# A minibinder against a fibronectin type III domain-containing protein

Target, from Cytophagales, possibly a single domain of the protein: MFKKTGLLTLLAGTLSLAQAQEHKPYTPTAFPDRLIMGYQGAVATSQSVNWRTDSTVTKSIGAIVEADASPDMVAKAQMVEAQTERVVLDGKTVHYHSVHFKNLKPATQYAYRVGDGTHWSEWFHFTTAQDKPAPFSFLYFGDAQNDIRSLWSRAIRGAYAKLPNVQLLLHAGDLINSSNSDWQWGEWFEAGGWINGMIPTLRCRVIMNISKWRMGTVGYRTTGGPLLCYPRTVPRD

Starting binder, 82 residues: EKEPVAIYIELGDDVIIINIYGYGSDYYVDQLIEILSYIIEYIKKNKMSIKVSALDPDRYKDVIERLEKFLKENNVPYEVEV

A model of the two together, with the target as the first chain:
Amino acid sequence: MFKKTGLLTLLAGTLSLAQAQEHKPYTPTAFPDRLIMGYQGAVATSQSVNWRTDSTVTKSIGAIVEADASPDMVAKAQMVEAQTERVVLDGKTVHYHSVHFKNLKPATQYAYRVGDGTHWSEWFHFTTAQDKPAPFSFLYFGDAQNDIRSLWSRAIRGAYAKLPNVQLLLHAGDLINSSNSDWQWGEWFEAGGWINGMIPTLRCRVIMNISKWRMGTVGYRTTGGPLLCYPRTVPRD
Amino acid sequence: EKEPVAIYIELGDDVIIINIYGYGSDYYVDQLIEILSYIIEYIKKNKMSIKVSALDPDRYKDVIERLEKFLKENNVPYEVEV
Repeated sequence: MFKKTGLLTLLAGTLSLAQAQEHKPYTPTAFPDRLIMGYQGAVATSQSVNWRTDSTVTKSIGAIVEADASPDMVAKAQMVEAQTERVVLDGKTVHYHSVHFKNLKPATQYAYRVGDGTHWSEWFHFTTAQDKPAPFSFLYFGDAQNDIRSLWSRAIRGAYAKLPNVQLLLHAGDLINSSNSDWQWGEWFEAGGWINGMIPTLRCRVIMNISKWRMGTVGYRTTGGPLLCYPRTVPRD
Repeated sequence: EKEPVAIYIELGDDVIIINIYGYGSDYYVDQLIEILSYIIEYIKKNKMSIKVSALDPDRYKDVIERLEKFLKENNVPYEVEV
């Protein structure tokens, strides 16, 4: 019979505490976080945005306006109602919101922010696509799941530094090791940071017809994964 | 150190540019080739060509060779720029 049971218990306790402090909690608040642009409609005339809050936010909106330098830009912003989805992760309820800006002018720069009227994101800019054939550029990413805060953050930010005018981020898969890991999603969104609010992102198997392109529905997994577009007709397995 | 896959793709009027900045596992290159296969008929119909380059051509030699094989098999004109 080993008389060192107390030492093993102490070592196990200290190891558990150390592991609990290895990850940022990414605790949600009433302020928008995990903001990401995607698509639900025509790329020349619409833009979708998804974000997270805590459960105190039950009504949410997007504010959008053509970008300019005038001091009255904010007063001209149009308010668009967002849809709120309740998600339960590890016994905790969070809210994910989705807004779809429609009837936008093609080839036009917009400024937007999202919130609940009192808790707002910062302003982001994007430019709608042309409504006719034009050169189109994107970044294709994969295998972000390994050492996300270190390797993925360098990869996405390094790519943006070289190519700040890319029009789309396309993710092939393996964004995190487990789709149920909230802290890994927190790292993934932190690594992309404000880039996710300025350049649309797709995560899906997209059948691309350059002359006729149809975006998949931006989906929200019940397991707390980010809302990303995917084709409606593509099998999910 | 294994890097994430990072590939720039530009769909121009008659040229598609593919620049390789990062290499991951072969699985994600296979997925890129699958994506290209879905647009291959558009590429042929519009008589497009493909320009491939890489930040480090020696490091990404396998990716480049796999893309070249695919393009040859589909009779798509291409060039590799180092």

## The site

The binder's strand 1 pairs with a target strand through backbone hydrogen bonds to F136, F138, Y140 and G142. Binder helix 1 lies against Y140 and the loops containing D143 and A172, while P4, Y8 and Y21 of the binder reach the target's helical residues and nearby loop, from L151 to V166. Throughout, residues numbered above 82 belong to the target and the rest to the binder.

All structures and binding effects here are predictions from evaluating computer-built interfaces, not measurements. Each candidate is compared with the reference, the best design up to that point.

## Helix 1 and strand 1 around target Y140

We begin with L32F, in helix 1, where leucine rests against Y140 and makes a backbone hydrogen bond to it. The candidate ranks better and becomes the reference. F32 keeps the side-chain contact without that bond, and Y28 gains a hydrogen bond to the backbone of D174. A phenyl ring probably offers the target's tyrosine a broader nonpolar surface.

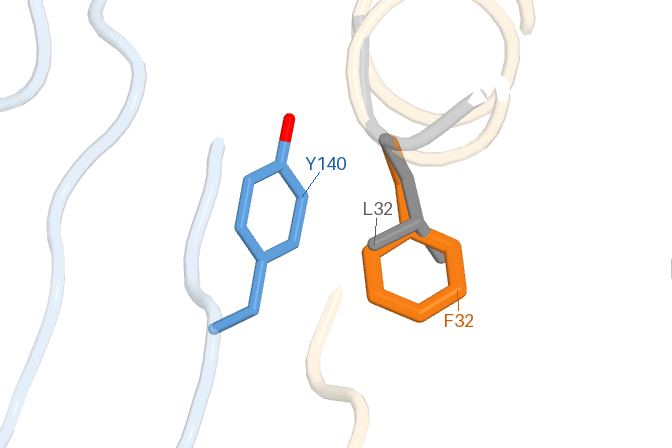
L32F beside target Y140, with the old side chain gray, the new one orange and target residues blue. Here and below, any dashes link polar atoms that lie close in one sampled model; the description keeps to bonds found in a majority of the models.

Y28E replaces a helix 1 tyrosine that touches G142, D143, A172, G173 and D174 and hydrogen-bonds to Y140 and D174. Predicted affinity decreases, so tyrosine stays. Glutamate loses the contacts from A172 to D174 and puts a negative charge close to D143. Both lost surface and repulsion plausibly contribute.

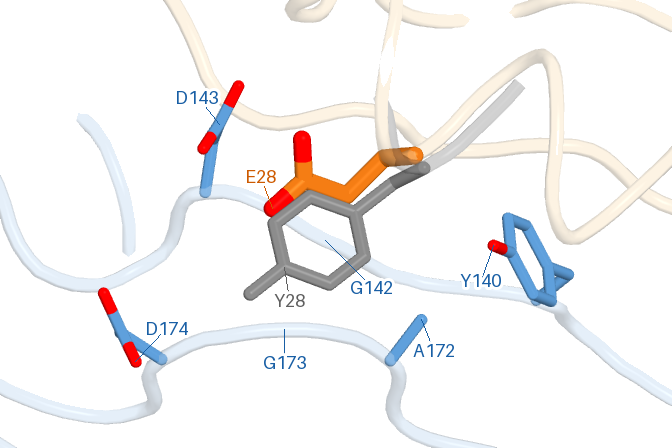
Y28E with target Y140, G142, D143 and A172 to D174.

V5F/Y27F changes a strand 1 valine, which contacts Y140 and pairs with the G142 backbone, and a helix 1 tyrosine that only grazes V206. This candidate ranks worse and is dropped. F5 adds contact with G142, but F27 has no lasting partner, and Y28 loses G173 and its backbone hydrogen bonds with Y140 and D174. The bulky ring at position 5 may disturb Y28, though the two mutations cannot be separated.

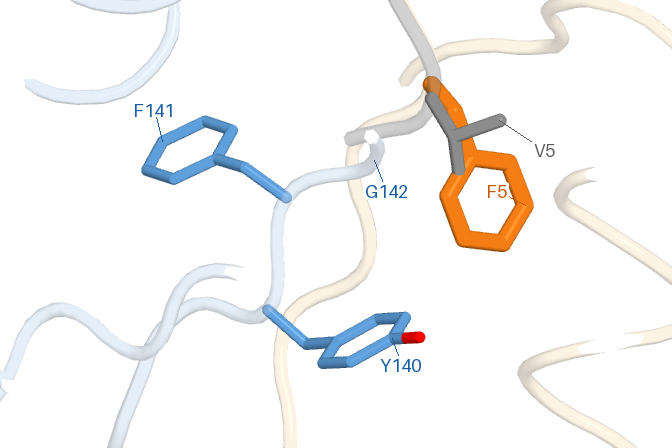
V5F with target Y140, F141 and G142.

V5L/I35F alters the same valine along with a helix 1 isoleucine that also touches Y140. Predicted affinity increases, and both mutations enter the reference. L5 adds contact with G142, while F35 spans F138, Y140 and L170. Y28 gains a hydrogen bond to Q145 but loses its Y140 bond and A172 contact, and I7 loses side-chain contact with Y140. Fuller coverage of the hydrophobic patch by F35 is a likely explanation, although it is not tested alone.

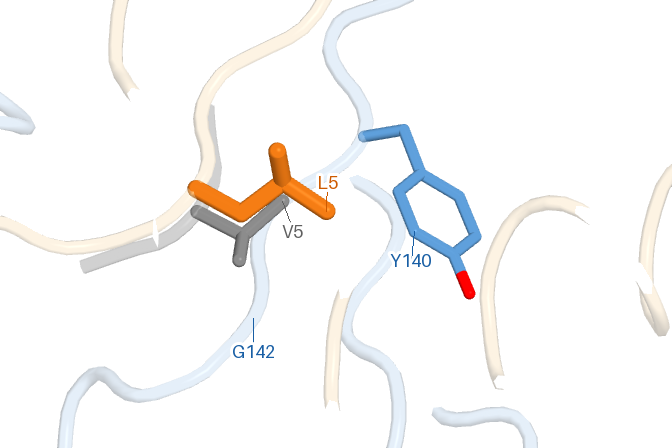
V5L with target Y140 and G142.

In I9N/Y28L, the strand 1 isoleucine being replaced touches F138 and pairs with its backbone, while the tyrosine contacts G142 and D143 and hydrogen-bonds to Q145. The candidate ranks far worse and is discarded. The model cannot place the binder reliably, so new contacts cannot be read. Asparagine is a poor match for an aromatic surface and leucine has no hydroxyl to offer Q145; either change could be responsible.

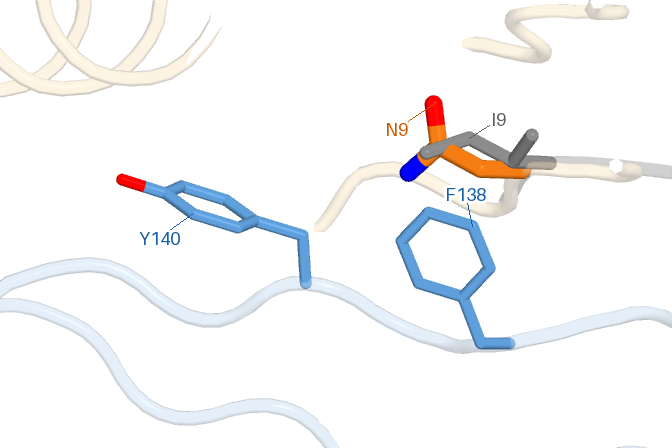
I9N with target F138 and Y140.

## The far end of helix 1, and strand 2

Y38Q/Y42D replaces two helix 1 tyrosines, neither in consistent contact with the target. Predicted affinity increases, and the pair is carried forward. Q38 merely brushes V206 and D42 has no stable partner in this model, so the contacts do not explain the gain.

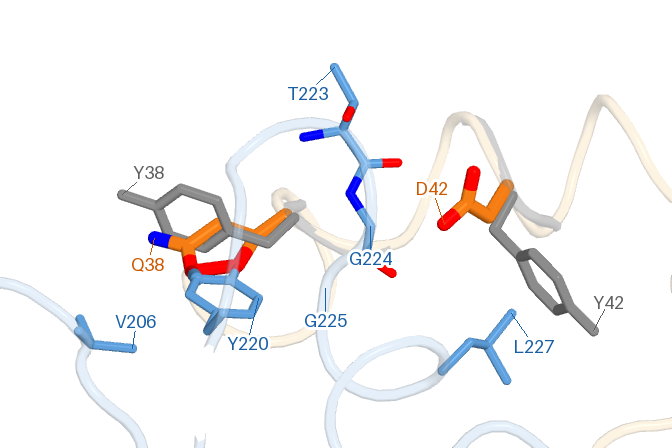
Y42D and Y38Q, with the old binder overlaid on the new pose, near target V206, Y220, T223 to G225 and L227.

E10Q/Y21F involves a strand 1 glutamate touching S137 and a strand 2 tyrosine lying against K162 and L163. The ranking is essentially unchanged, and the reference stands. Q10 still touches S137, while F21 keeps L163 and exchanges K162 for L139 and A159. Without its hydroxyl the ring takes on more nonpolar neighbors, but the pair brings no net benefit.

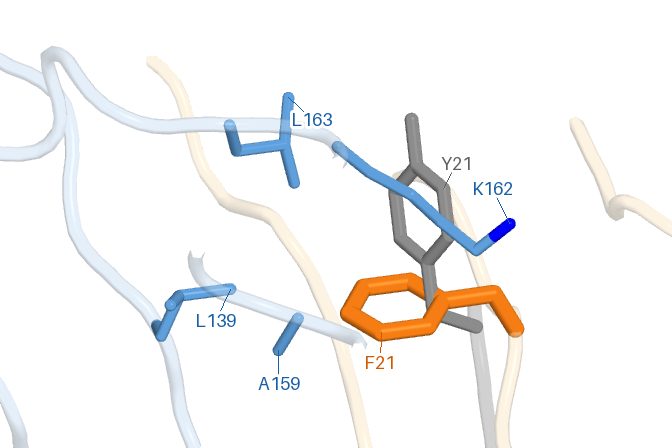
Y21F with target L139, A159, K162 and L163.

G22E adds a side chain at a strand 2 position with no regular target contact. The candidate ranks better and takes over as the reference. E22 forms a salt bridge with R154. Elsewhere, P4 gains A144, Y28 hydrogen-bonds to the D143 backbone, and L5 loses side-chain contact with G142. The charge pair is the likeliest cause: an acid that is unfavorable beside D143 finds a complementary partner here.

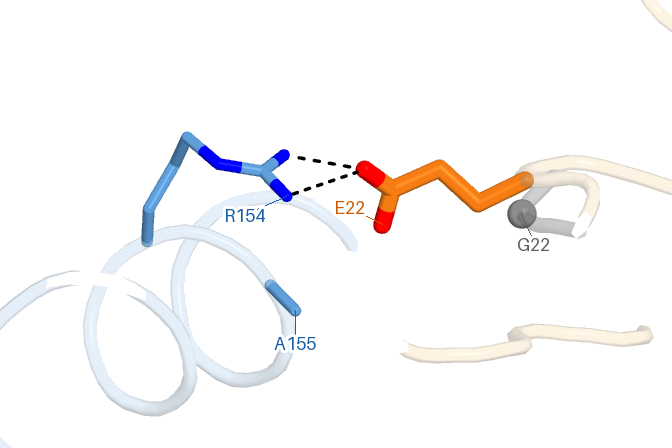
G22E with target R154 and A155.

## Strand 1 and its neighbors

L11I changes a strand 1 leucine that pairs with the F136 backbone and touches F138 and W213. Predicted affinity holds about level, and leucine is retained. Isoleucine keeps the backbone bond but loses both side-chain contacts, which suggests that they contribute little.

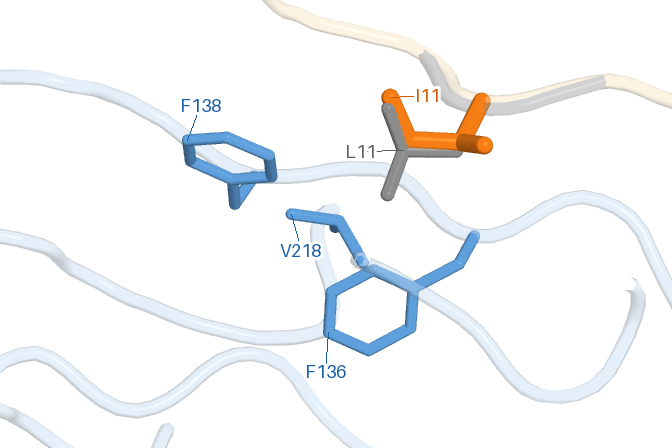
L11I, with the old binder overlaid on the new pose, near target F136, F138 and V218.

L11F/V15Y/Y21L changes that leucine and two strand 2 residues: V15, which has no persistent target contact, and Y21, against K162 and L163. The combination ranks better, and all three mutations join the reference. F11 reaches I210 as well as F138 and W213, Y15 lightly touches P135, and L21 sits against A159 and L163. E10 also gains P135. Improved nonpolar fit is plausible, but this comparison cannot say at which position.

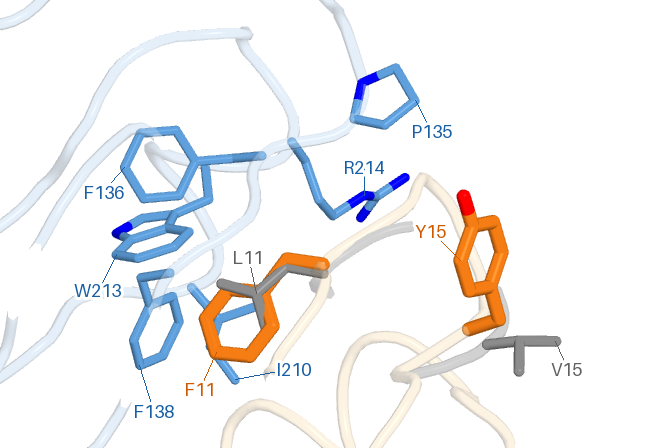
L11F and V15Y with target P135, F136, F138, I210, W213 and R214.

L5S puts a small polar residue in place of the leucine that contacts Y140 and pairs with G142. The candidate ranks about the same and is not adopted. Serine keeps the backbone bond and loses Y140, while Y28 regains A172. Leucine thus appears dispensable, which points indirectly to I35F as the useful half of V5L/I35F.

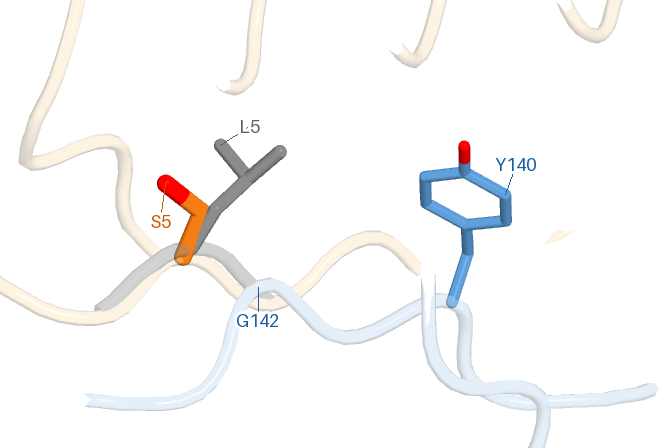
L5S with target Y140 and G142.

I9L swaps in an isomer where isoleucine pairs with the F138 backbone and now touches both F138 and Y140. Predicted affinity scarcely moves, so I9 remains. Leucine reproduces all these contacts, suggesting that either branching pattern suits this aromatic surface.

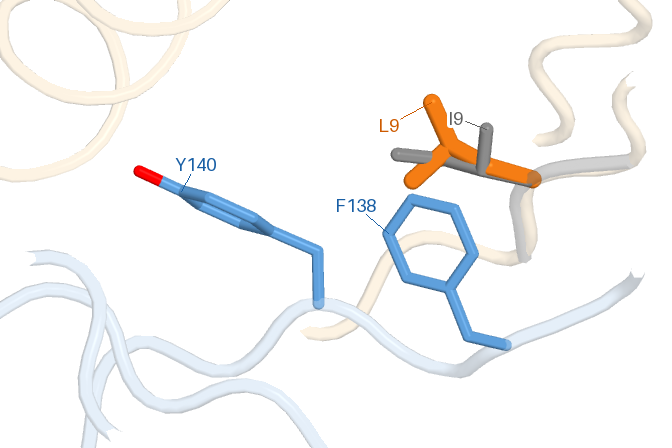
I9L with target F138 and Y140.

E10D/F11W/Y28F alters three contacting residues. E10 touches P135 and S137; F11 touches F138, I210 and W213; and Y28 lies on G142 and D143, hydrogen-bonding to the D143 backbone and to Q145. The candidate ranks worse and is set aside. D10 only skims F136 and S137, W11 contacts just F136, and F28 keeps D143 without either hydrogen bond. Y8 gains L139, but the reference's contacts from F35 to M208 and from D42 and M48 to I210 disappear. The missing hydroxyl or the bulk of tryptophan could each explain the decline.

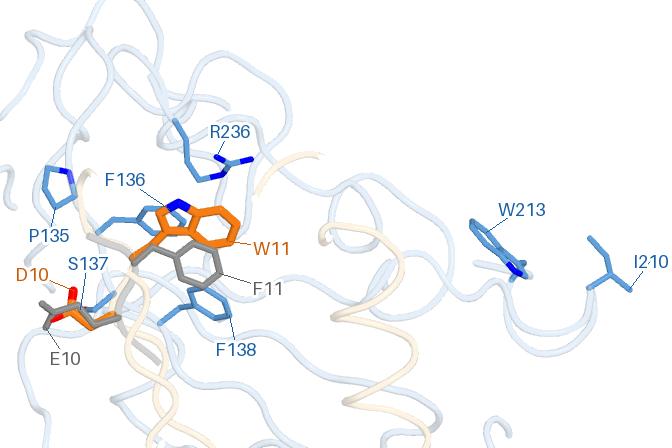
F11W and E10D with target P135 to F138, I210, W213 and R236.

F11D/Q31A replaces the ring against F138, I210 and W213, together with a helix 1 glutamine that makes a backbone hydrogen bond to Y140. The ranking shows no real change, and the reference is kept. D11 still pairs with F136 and trades the nonpolar contacts for a salt bridge to R214, while A31 preserves the Y140 bond. The bridge may compensate for the ring, or the ring may simply matter little.

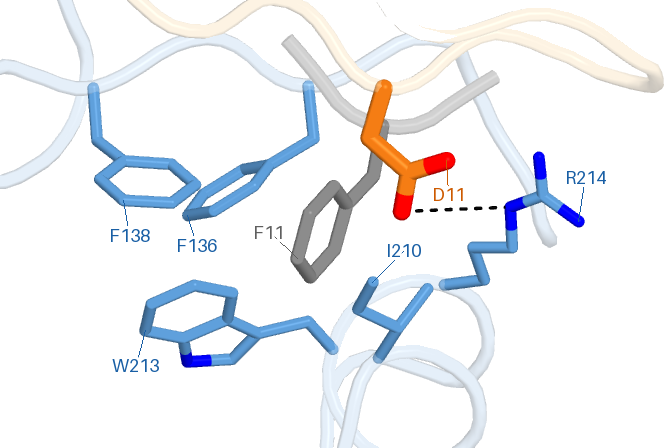
F11D with target F136, F138, I210, W213 and R214.

A6V/Y8D changes two strand 1 residues, the alanine facing F141 and the tyrosine touching S137, L163 and V166. Predicted affinity decreases sharply, and neither mutation is kept. V6 still meets F141, but D8 retains only L163. P4 and I7 gain contacts, while L5, E10 and L21 lose Y140, S137 and A159, respectively. A charge in place of a ring among nonpolar residues is the likely problem, though crowding by valine cannot be excluded.

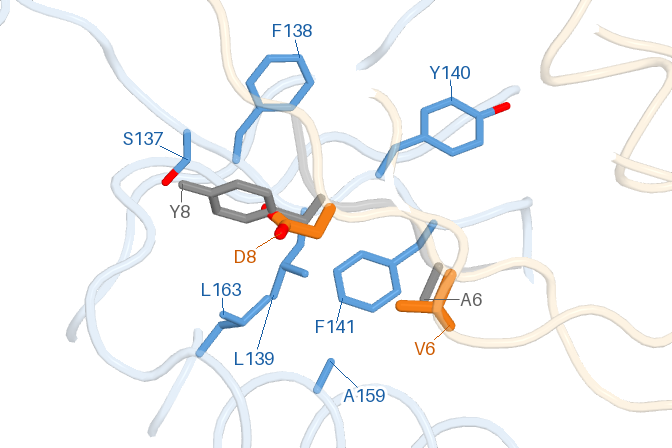
Y8D and A6V with target S137 to F141, A159 and L163.

F11I, on its own, replaces the phenylalanine contacting F138, I210 and W213. The candidate ranks on a par with the reference, which stays. I11 keeps the F136 backbone bond and touches F136 and F138, but not I210 or W213. The ring therefore seems unnecessary, and the gain from L11F/V15Y/Y21L more probably involves the strand 2 mutations.

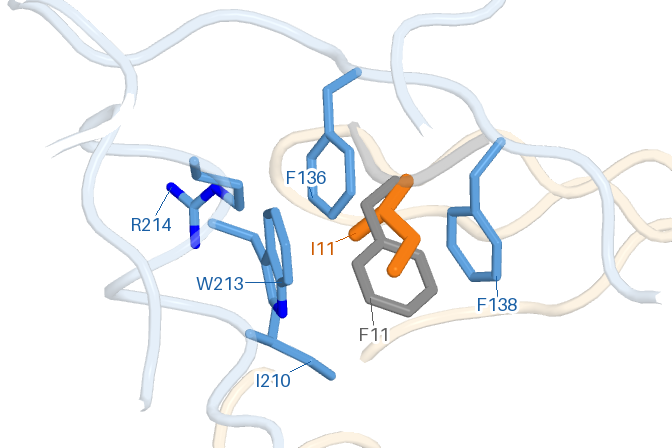
F11I with target F136, F138, I210, W213 and R214.

## The complex as a whole

The best design carries V5L/L11F/V15Y/Y21L/G22E/L32F/I35F/Y38Q/Y42D. It ranks far better than the starting binder, and its interface is predicted with confidence.

Final binder: EKEPLAIYIEFGDDYIIINILEYGSDYYVDQFIEFLSQIIEDIKKNKMSIKVSALDPDRYKDVIERLEKFLKENNVPYEVEV

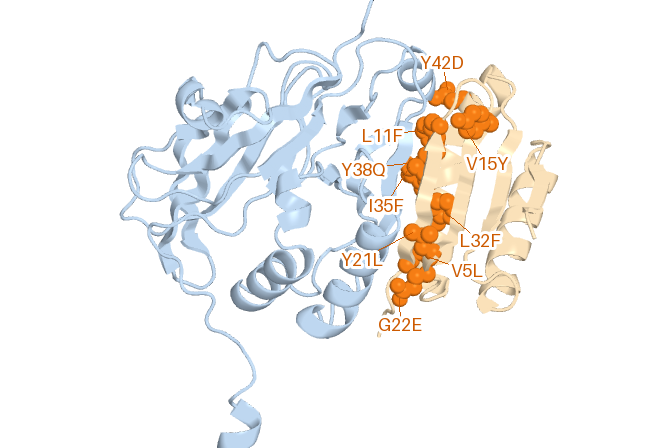
The whole final complex, with the target pale blue, the binder pale orange and side chains that differ from the start as orange spheres.

## What this target wants

The predictions favor a binder that pairs a strand with target F136 to G142, through the backbones of positions 5, 7, 9 and 11, and covers the adjacent hydrophobic surface. Phenylalanine is favored at 32, against Y140, and probably at 35, against F138, Y140, L170 and M208. Position 9 accepts isoleucine or leucine. Positions 5 and 11 are tolerant, with serine at 5 and isoleucine or aspartate at 11 appearing in candidates that hold their rank.

Around this core, the predictions favor glutamate at 22, opposite R154, and tyrosine at 28, where it can hydrogen-bond to Q145 and the D143 backbone. Every candidate that replaces Y28 ranks worse, although only Y28E isolates the position. On evidence from combined mutations, they also favor keeping A6 and Y8 toward F141, L163 and V166, along with Y15, L21 and polar residues at 38 and 42.

The clearest thing to avoid is a negative charge beside target D143. The two largest predicted losses come with polar residues at binder positions 8 and 9, and smaller ones with phenylalanine at 5 and tryptophan at 11, but each of these is seen only alongside other mutations.